# Shaping a nanobody for an anti-sigma factor antagonist

The site on this anti-sigma factor antagonist, from an unclassified Acidobacteriota bacterium, poses a problem of fit. It is mostly helical, with glycine, alanine, valine and leucine interspersed with a few polar side chains, and a binder has to cover those shallow nonpolar surfaces without stranding a polar group. All structures and binding effects here were computed, not measured in a laboratory.

Target sequence: MAQPRLELEKLAGSDGDRLILGLKGPLSVETVPNFIQTVRPERAAHLILEMSGVSFLDSAGVGALVQLFVHRRNKGQTFALAGLTHQGSAIIQVAGLRKLFPTYASSEEALASGNH

Starting nanobody: QVQLQESGGGLVQAGGSLRLSCAASGTGFTIIIMGWYRQAPGKEREFVAAIGINGVTDYADSVKGRFTISRDNAKNTVYLQMNSLKPEDTAVYYCAVKALNLSTYGIYLYWGQGTQVTVSS

Predicted structure:
Amino acid sequence: MAQPRLELEKLAGSDGDRLILGLKGPLSVETVPNFIQTVRPERAAHLILEMSGVSFLDSAGVGALVQLFVHRRNKGQTFALAGLTHQGSAIIQVAGLRKLFPTYASSEEALASGNH
Amino acid sequence: QVQLQESGGGLVQAGGSLRLSCAASGTGFTIIIMGWYRQAPGKEREFVAAIGINGVTDYADSVKGRFTISRDNAKNTVYLQMNSLKPEDTAVYYCAVKALNLSTYGIYLYWGQGTQVTVSS
């Protein structure tokens, strides 16, 4: 059987300091290593992950999101999630992490907020 | 593994103050959220306060305005300043932390052994 794949694509950003990455596929133990390897080197001052394509998020995936948050915080860079599915929102809330990093209903709302 | 050491409990008269401390130690983790729960005799354990690595705080309604949570990220230590103490604050106070394991990216909940706070009238 084919391995689970997580695809990342650059979506529209508003300027050179801001990056929106769209995720498609599961964010879980099998896909986390490549996800971290791809996203952790990003140098944009403000990163938004568009999560509507992530229909499955497990505890390893949540841990990867937290790792990226801590990494970027240590560099003075921002990190936010947009478009979490019901499943994604529920697992983050059950983990008690809902207030840890900004979440928005959509990437358009994240861009409009200006609180990066 | 994460090890937690609470201190600062004791006996105090109503209206008094106490400061609780909890230090987290160990290797291979990052402490994401630190907080306090309490359990009075015959009651269920209840949330008191929490503070995230980003400084965002949360409080139970029963302690807002009287208790202040803070943390020292360099020392992995959380503090609970308890002012205007009432007899109903009498409980065993437990430190709790959520820690990111740096090897697995798992997030795990750890509990301290508890420290007794007794508020006499």

Numbering is sequential along each chain and follows no antibody scheme. Every replacement was in the binder, and each variant was built on and compared with the running best, initially the starting nanobody.

## T30L/Y105E

Introducing T30L/Y105E into the binder sharply decreased its predicted affinity. T30 in CDR1 had only grazed target V70, whereas Y105 in CDR3 had rested against target V32 and Q67. The variant could not be placed reliably. Trading an aromatic ring for a carboxylate beside a valine was a plausible cause, though T30L may have contributed.

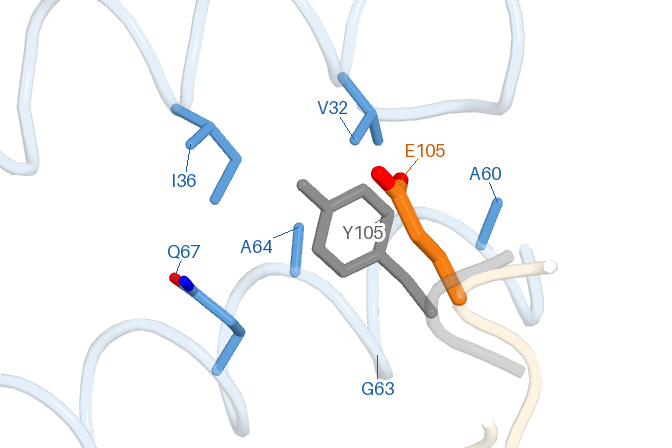
Y105E overlaid on the earlier pose near target V32, I36 and Q67, with the old side chain gray, the new one orange and target residues blue. Each close-up shows one of several predicted models, with close polar atoms joined by dashes; the description keeps to bonds found in a majority of the models.

## I32V/Y105W

The modelled consequence of I32V/Y105W for complex formation was a loss. Shortening CDR1 residue 32 kept its contact with target V66 but gave up target L100. The tryptophan retained target V32 and Q67 and added P33, while binder N54 reached target F69. Those additions evidently did not compensate, perhaps because the lost nonpolar contact mattered more.

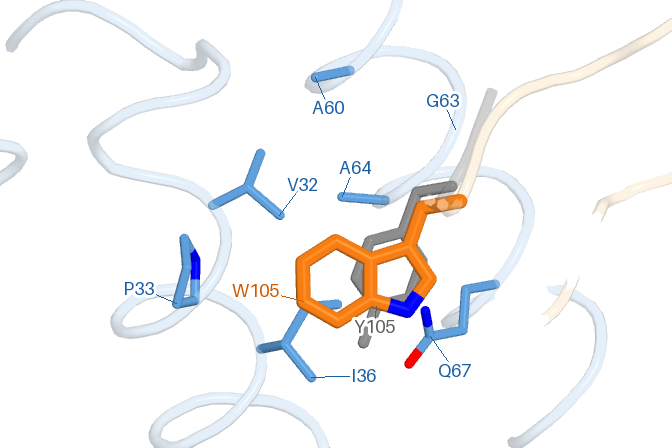
Y105W beside target V32, P33 and Q67.

## K98Y/Y105H

Applied to this binder, K98Y/Y105H was predicted to be highly detrimental, leaving no dependable pose. K98 in CDR3 had hydrogen-bonded to the backbone of target A95, a bond tyrosine might struggle to reproduce. Histidine also offered target V32 a smaller, more polar ring, so either replacement could have been responsible.

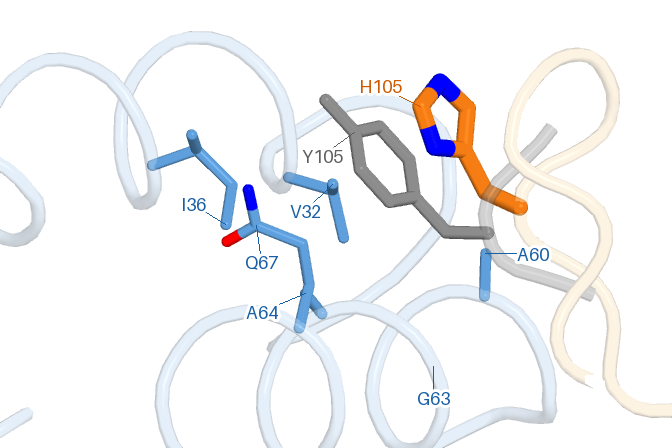
Y105H superimposed on the earlier pose, with target V32, I36 and Q67.

## I53Q/Y105L

Introducing I53Q/Y105L greatly weakened predicted binding, and the complex became uncertain. I53 in CDR2 had bonded to target R73 through its backbone, which glutamine could in principle also do. Leucine kept position 105 nonpolar but lacked a flat ring, a possible handicap against target V32 and Q67.

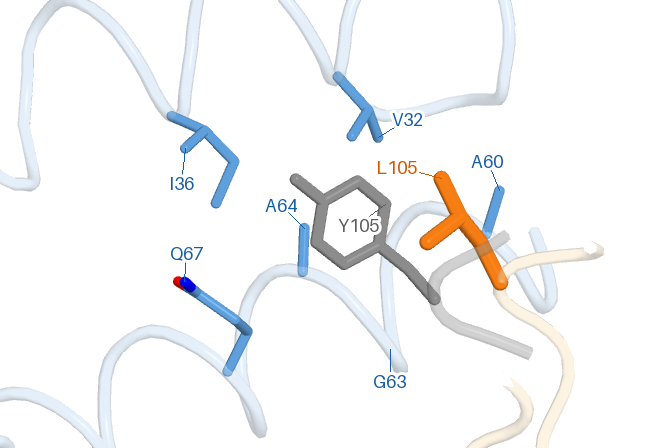
Y105L laid onto the earlier pose near target V32, A64 and Q67.

## N54R/Y105E

For N54R/Y105E, the computed result was a large loss, with no credible binding geometry. N54 in CDR2 had hydrogen-bonded to the backbone of target L100. Arginine is much longer and might have been repelled by nearby target R73 and K99, while glutamate again removed the ring at 105.

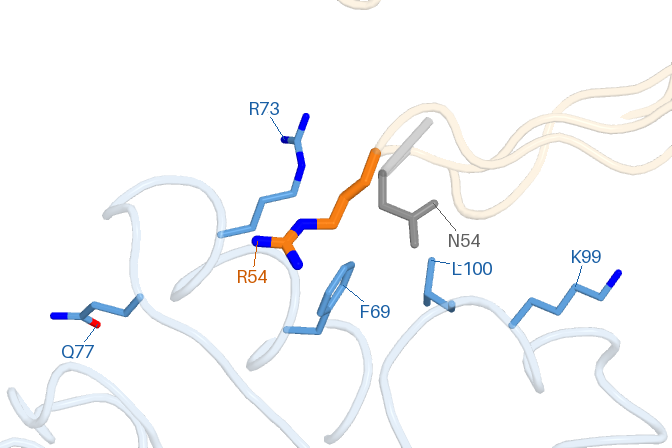
N54R overlaid on the earlier pose among target F69, R73, K99 and L100.

## I32A/D58T

I32A/D58T was predicted to harm binding severely, and the nanobody found no settled position. Alanine removed most of the side chain that had touched target V66 and L100. Threonine removed the CDR2 charge that had formed a salt bridge with target K99. The two effects could not be separated.

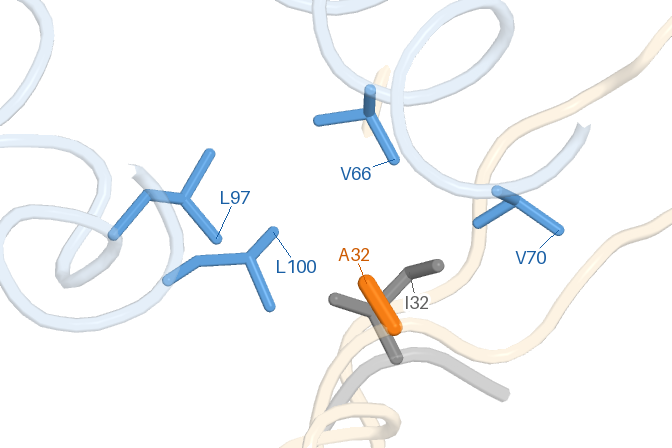
I32A with target V66, V70, L97 and L100.

## I32F/L100G

Introducing I32F/L100G lowered predicted affinity steeply, with no trustworthy complex. Binder L100 in CDR3 had covered target G63 and Q67, and glycine would both uncover that surface and loosen the loop. Phenylalanine may also have been too bulky for the place isoleucine had occupied against target V66.

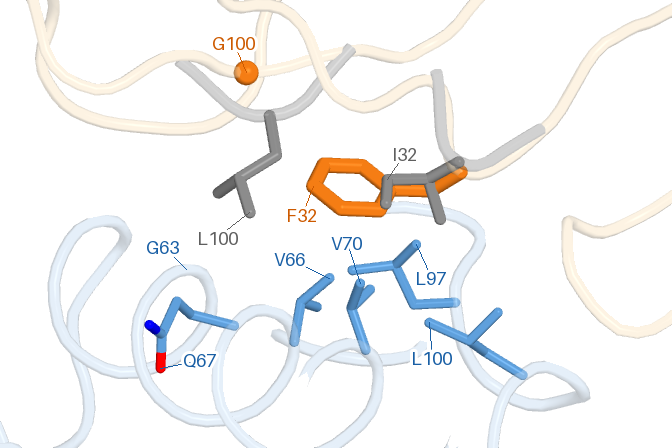
I32F/L100G superimposed on the earlier pose, with target G63, V66, Q67 and L100.

## Y105S/I107Q

The expected effect of Y105S/I107Q on complex formation was a heavy loss, and the pose was unresolved. I107 in CDR3 had lain against target G63 and V66, neither of which offers glutamine a side-chain hydrogen bond. With the ring at 105 also gone, the loop probably had too little nonpolar surface.

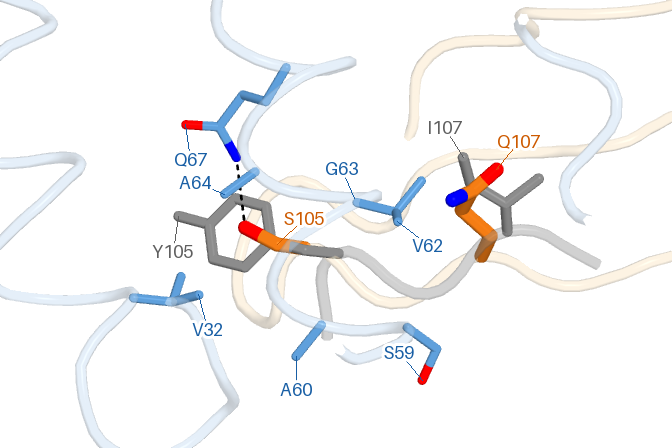
Y105S/I107Q near target V32, V62, G63 and Q67.

## I32Y/I53P

Applied to the binder, I32Y/I53P was strongly unfavorable in the prediction and gave no reliable arrangement. Tyrosine brought bulk and a hydroxyl to a position that had faced nonpolar target V66 and L100. Proline restricts the backbone and could have distorted the stretch that bonded to target R73.

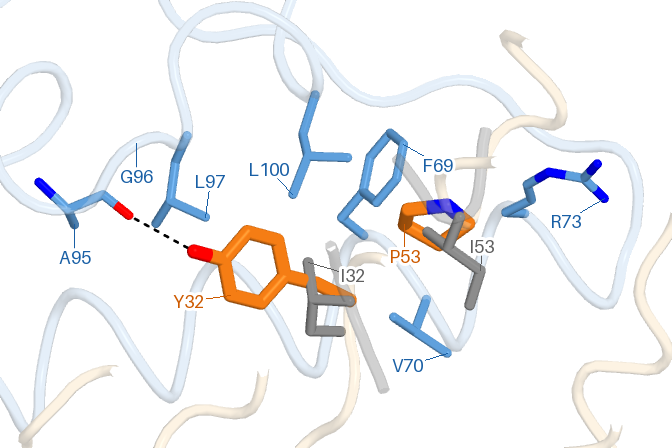
I32Y/I53P with target F69, V70, R73 and L100.

## N54L/Y105F

Introducing N54L/Y105F greatly reduced computed affinity and left the placement in doubt. Leucine could not supply asparagine's side-chain hydrogen bond to the backbone of target L100. Phenylalanine kept the ring that had met target V32 and Q67, dropping only the hydroxyl, but the paired change prevented any verdict on that group.

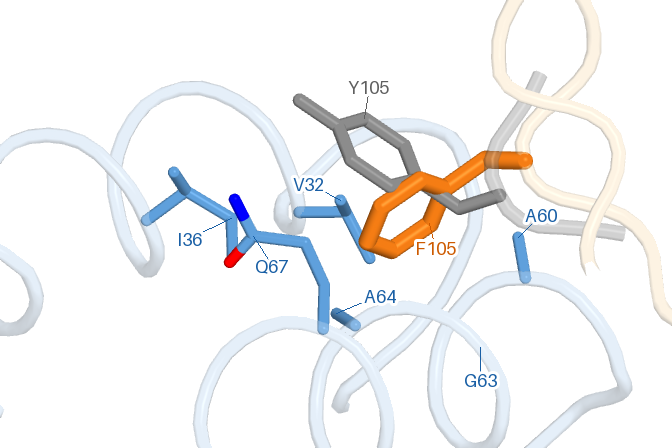
Y105F laid onto the earlier pose beside target V32, I36 and Q67.

## G52L/L102T

The modelled consequence of G52L/L102T was a gain, and it became the running best. Neither G52 in CDR2 nor L102 in CDR3 had made a steady contact. The new L52 settled against target K99 and L100, and binder Y105 reached target I36, while T102 showed no persistent contact. The hydrogen bond from binder N54 and the salt bridge from binder D58 both disappeared, suggesting that added nonpolar contact could outweigh them.

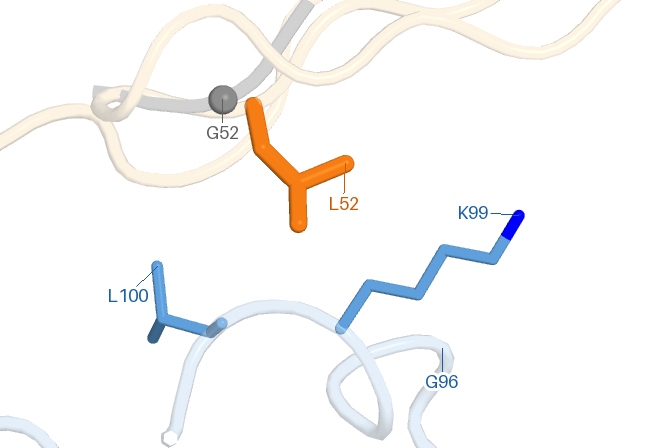
G52L beside target G96, K99 and L100.

## T30I/I107F

T30I/I107F was predicted to benefit binding, and both replacements were carried forward. Residue 30, by now against target V70, kept that contact with a more hydrophobic side chain. F107 retained target G63 and exchanged V66 for V62 and L97. Binder Y105 spread onto target A60, G63 and A64, although binder L52 lost target K99. Glycine and alanine leave room for rings to lie close to a helix, which may explain the improvement.

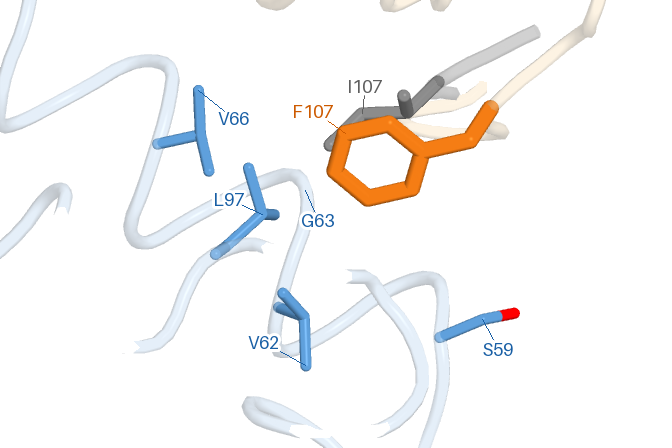
I107F with target V62, G63, V66 and L97.

## I31F/T57A

Introducing I31F/T57A cut predicted affinity substantially. Neither position 31 in CDR1 nor 57 in CDR2 touched the target steadily, before or after. Elsewhere, binder I33 gained target G96 and binder L52 regained K99, but Y105 lost target A60 and A64, and F107 lost target V62. The damage therefore looked indirect, perhaps a shift that unseated the CDR3 rings.

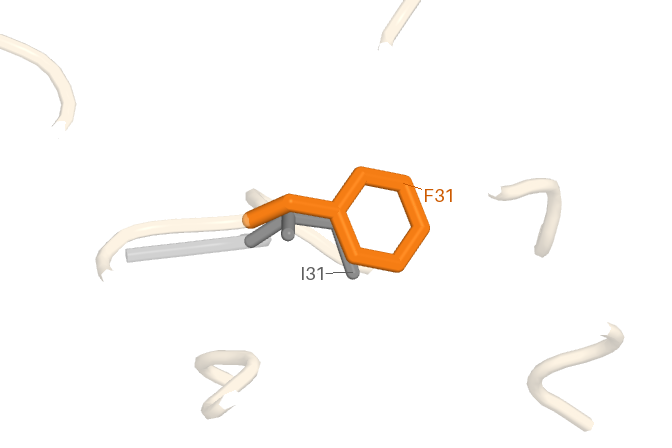
I31F, with no target residue close enough to be drawn.

## L52E/F107M

For L52E/F107M, the predicted outcome was a major loss, without a convincing pose. Glutamate put a charge where leucine had met target L100. Methionine substituted a flexible chain for the ring that had spanned target V62, G63 and L97. Either could have undermined the nonpolar fit.

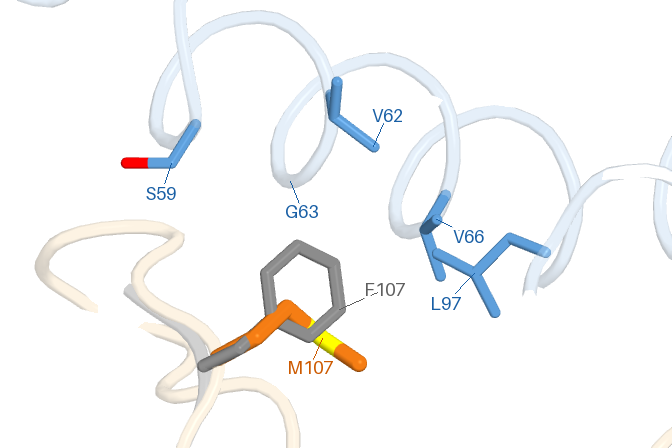
F107M overlaid on the earlier pose near target V62, G63 and L97.

## I32V/I33F

Applied to the running best, I32V/I33F was predicted to be very damaging. Valine kept target V66 and even added target L100, but its CDR1 neighbor, once enlarged to phenylalanine, no longer reached target L97. A backbone hydrogen bond that binder T102 made to target Q67 in the running best also vanished, as did the contact of binder Y105 with target A64. Poor accommodation of the new ring was one possible explanation.

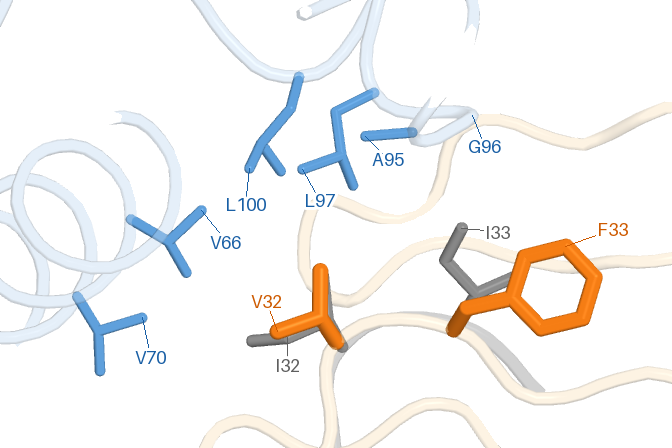
I32V/I33F with target V66, L97 and L100.

## I33W/K98V

Introducing I33W/K98V caused a large fall in expected affinity, and no pose could be trusted. Tryptophan was far larger than the isoleucine that had fitted against target L97. Valine could not replace the lysine's hydrogen bond to the backbone of target A95, so crowding and a lost anchor were both candidates.

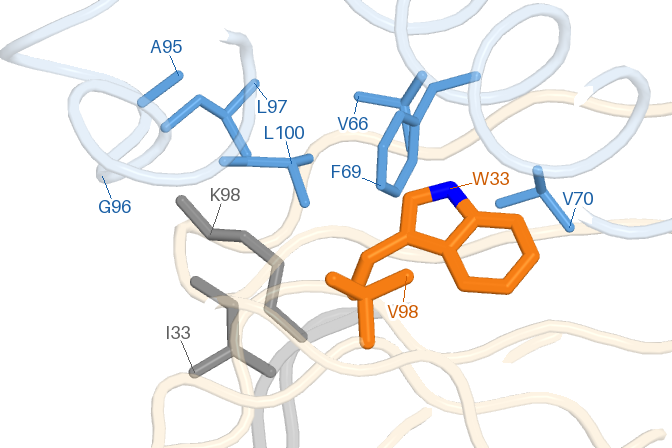
I33W/K98V near target A95, G96 and L97.

## I31F/L109F

The computed consequence of I31F/L109F was a gain, making it the running best. Neither residue 31 nor CDR3 residue 109 contacted the target steadily in either form, so the contacts did not explain the result. I31F had fared badly alongside T57A, which suggested that the accompanying replacement mattered, but none of the three was tested alone.

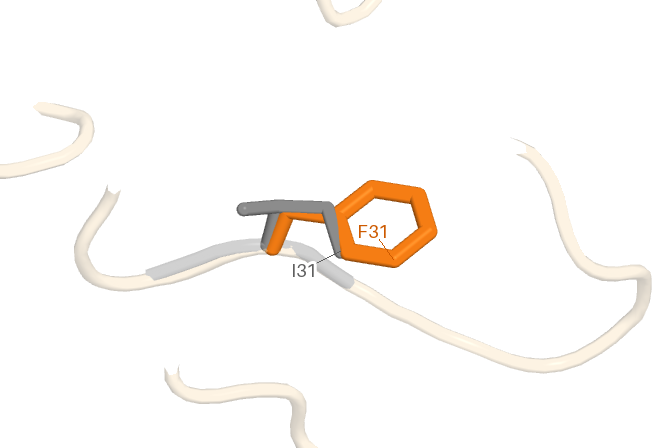
I31F, shown without target residues because none lies close enough.

## The overall best design

The best design carried T30I/I31F/G52L/L102T/I107F/L109F. Its predicted binding was far better than that of the starting nanobody, although confidence in the modelled interface was only moderate.

Final sequence: QVQLQESGGGLVQAGGSLRLSCAASGTGFIFIIMGWYRQAPGKEREFVAAILINGVTDYADSVKGRFTISRDNAKNTVYLQMNSLKPEDTAVYYCAVKALNTSTYGFYFYWGQGTQVTVSS

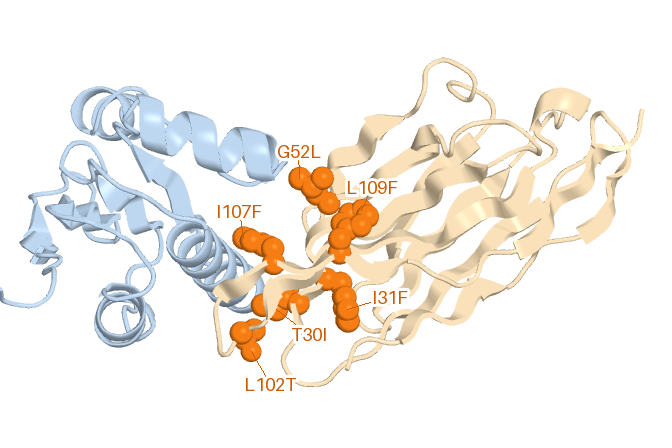
The whole final complex, with the target pale blue, the binder pale orange and side chains that differ from the start as orange spheres.

## What this target wants from a binder

The predictions favor broad nonpolar coverage, with aromatic rings in CDR3. Binder Y105 covered target V32, I36, A60, G63, A64 and Q67, while F107 covered target V62, G63 and L97. Binder L100 lay alongside them on target G63, V66 and Q67. In CDR1 and CDR2, medium-sized aliphatic side chains are favored: binder I30, I32, I33, L52 and V56 met target V70, V66, L97, L100 and K99, respectively.

The favored polar contacts involve backbone atoms. Binder K98 and N54 bonded to the backbones of target A95 and K99, and the backbone of binder T102 bonded to target Q67. The starting salt bridge to target K99 appeared dispensable.

The predictions argue against replacing binder Y105 or I32, enlarging I33, removing K98 or the side chain of L100, and putting polar or charged groups at 52 or 107. Because replacements always came in pairs, these are inferences about individual positions, and the case is strongest for Y105 and I32, where varied substitutions with different partners all lowered predicted binding.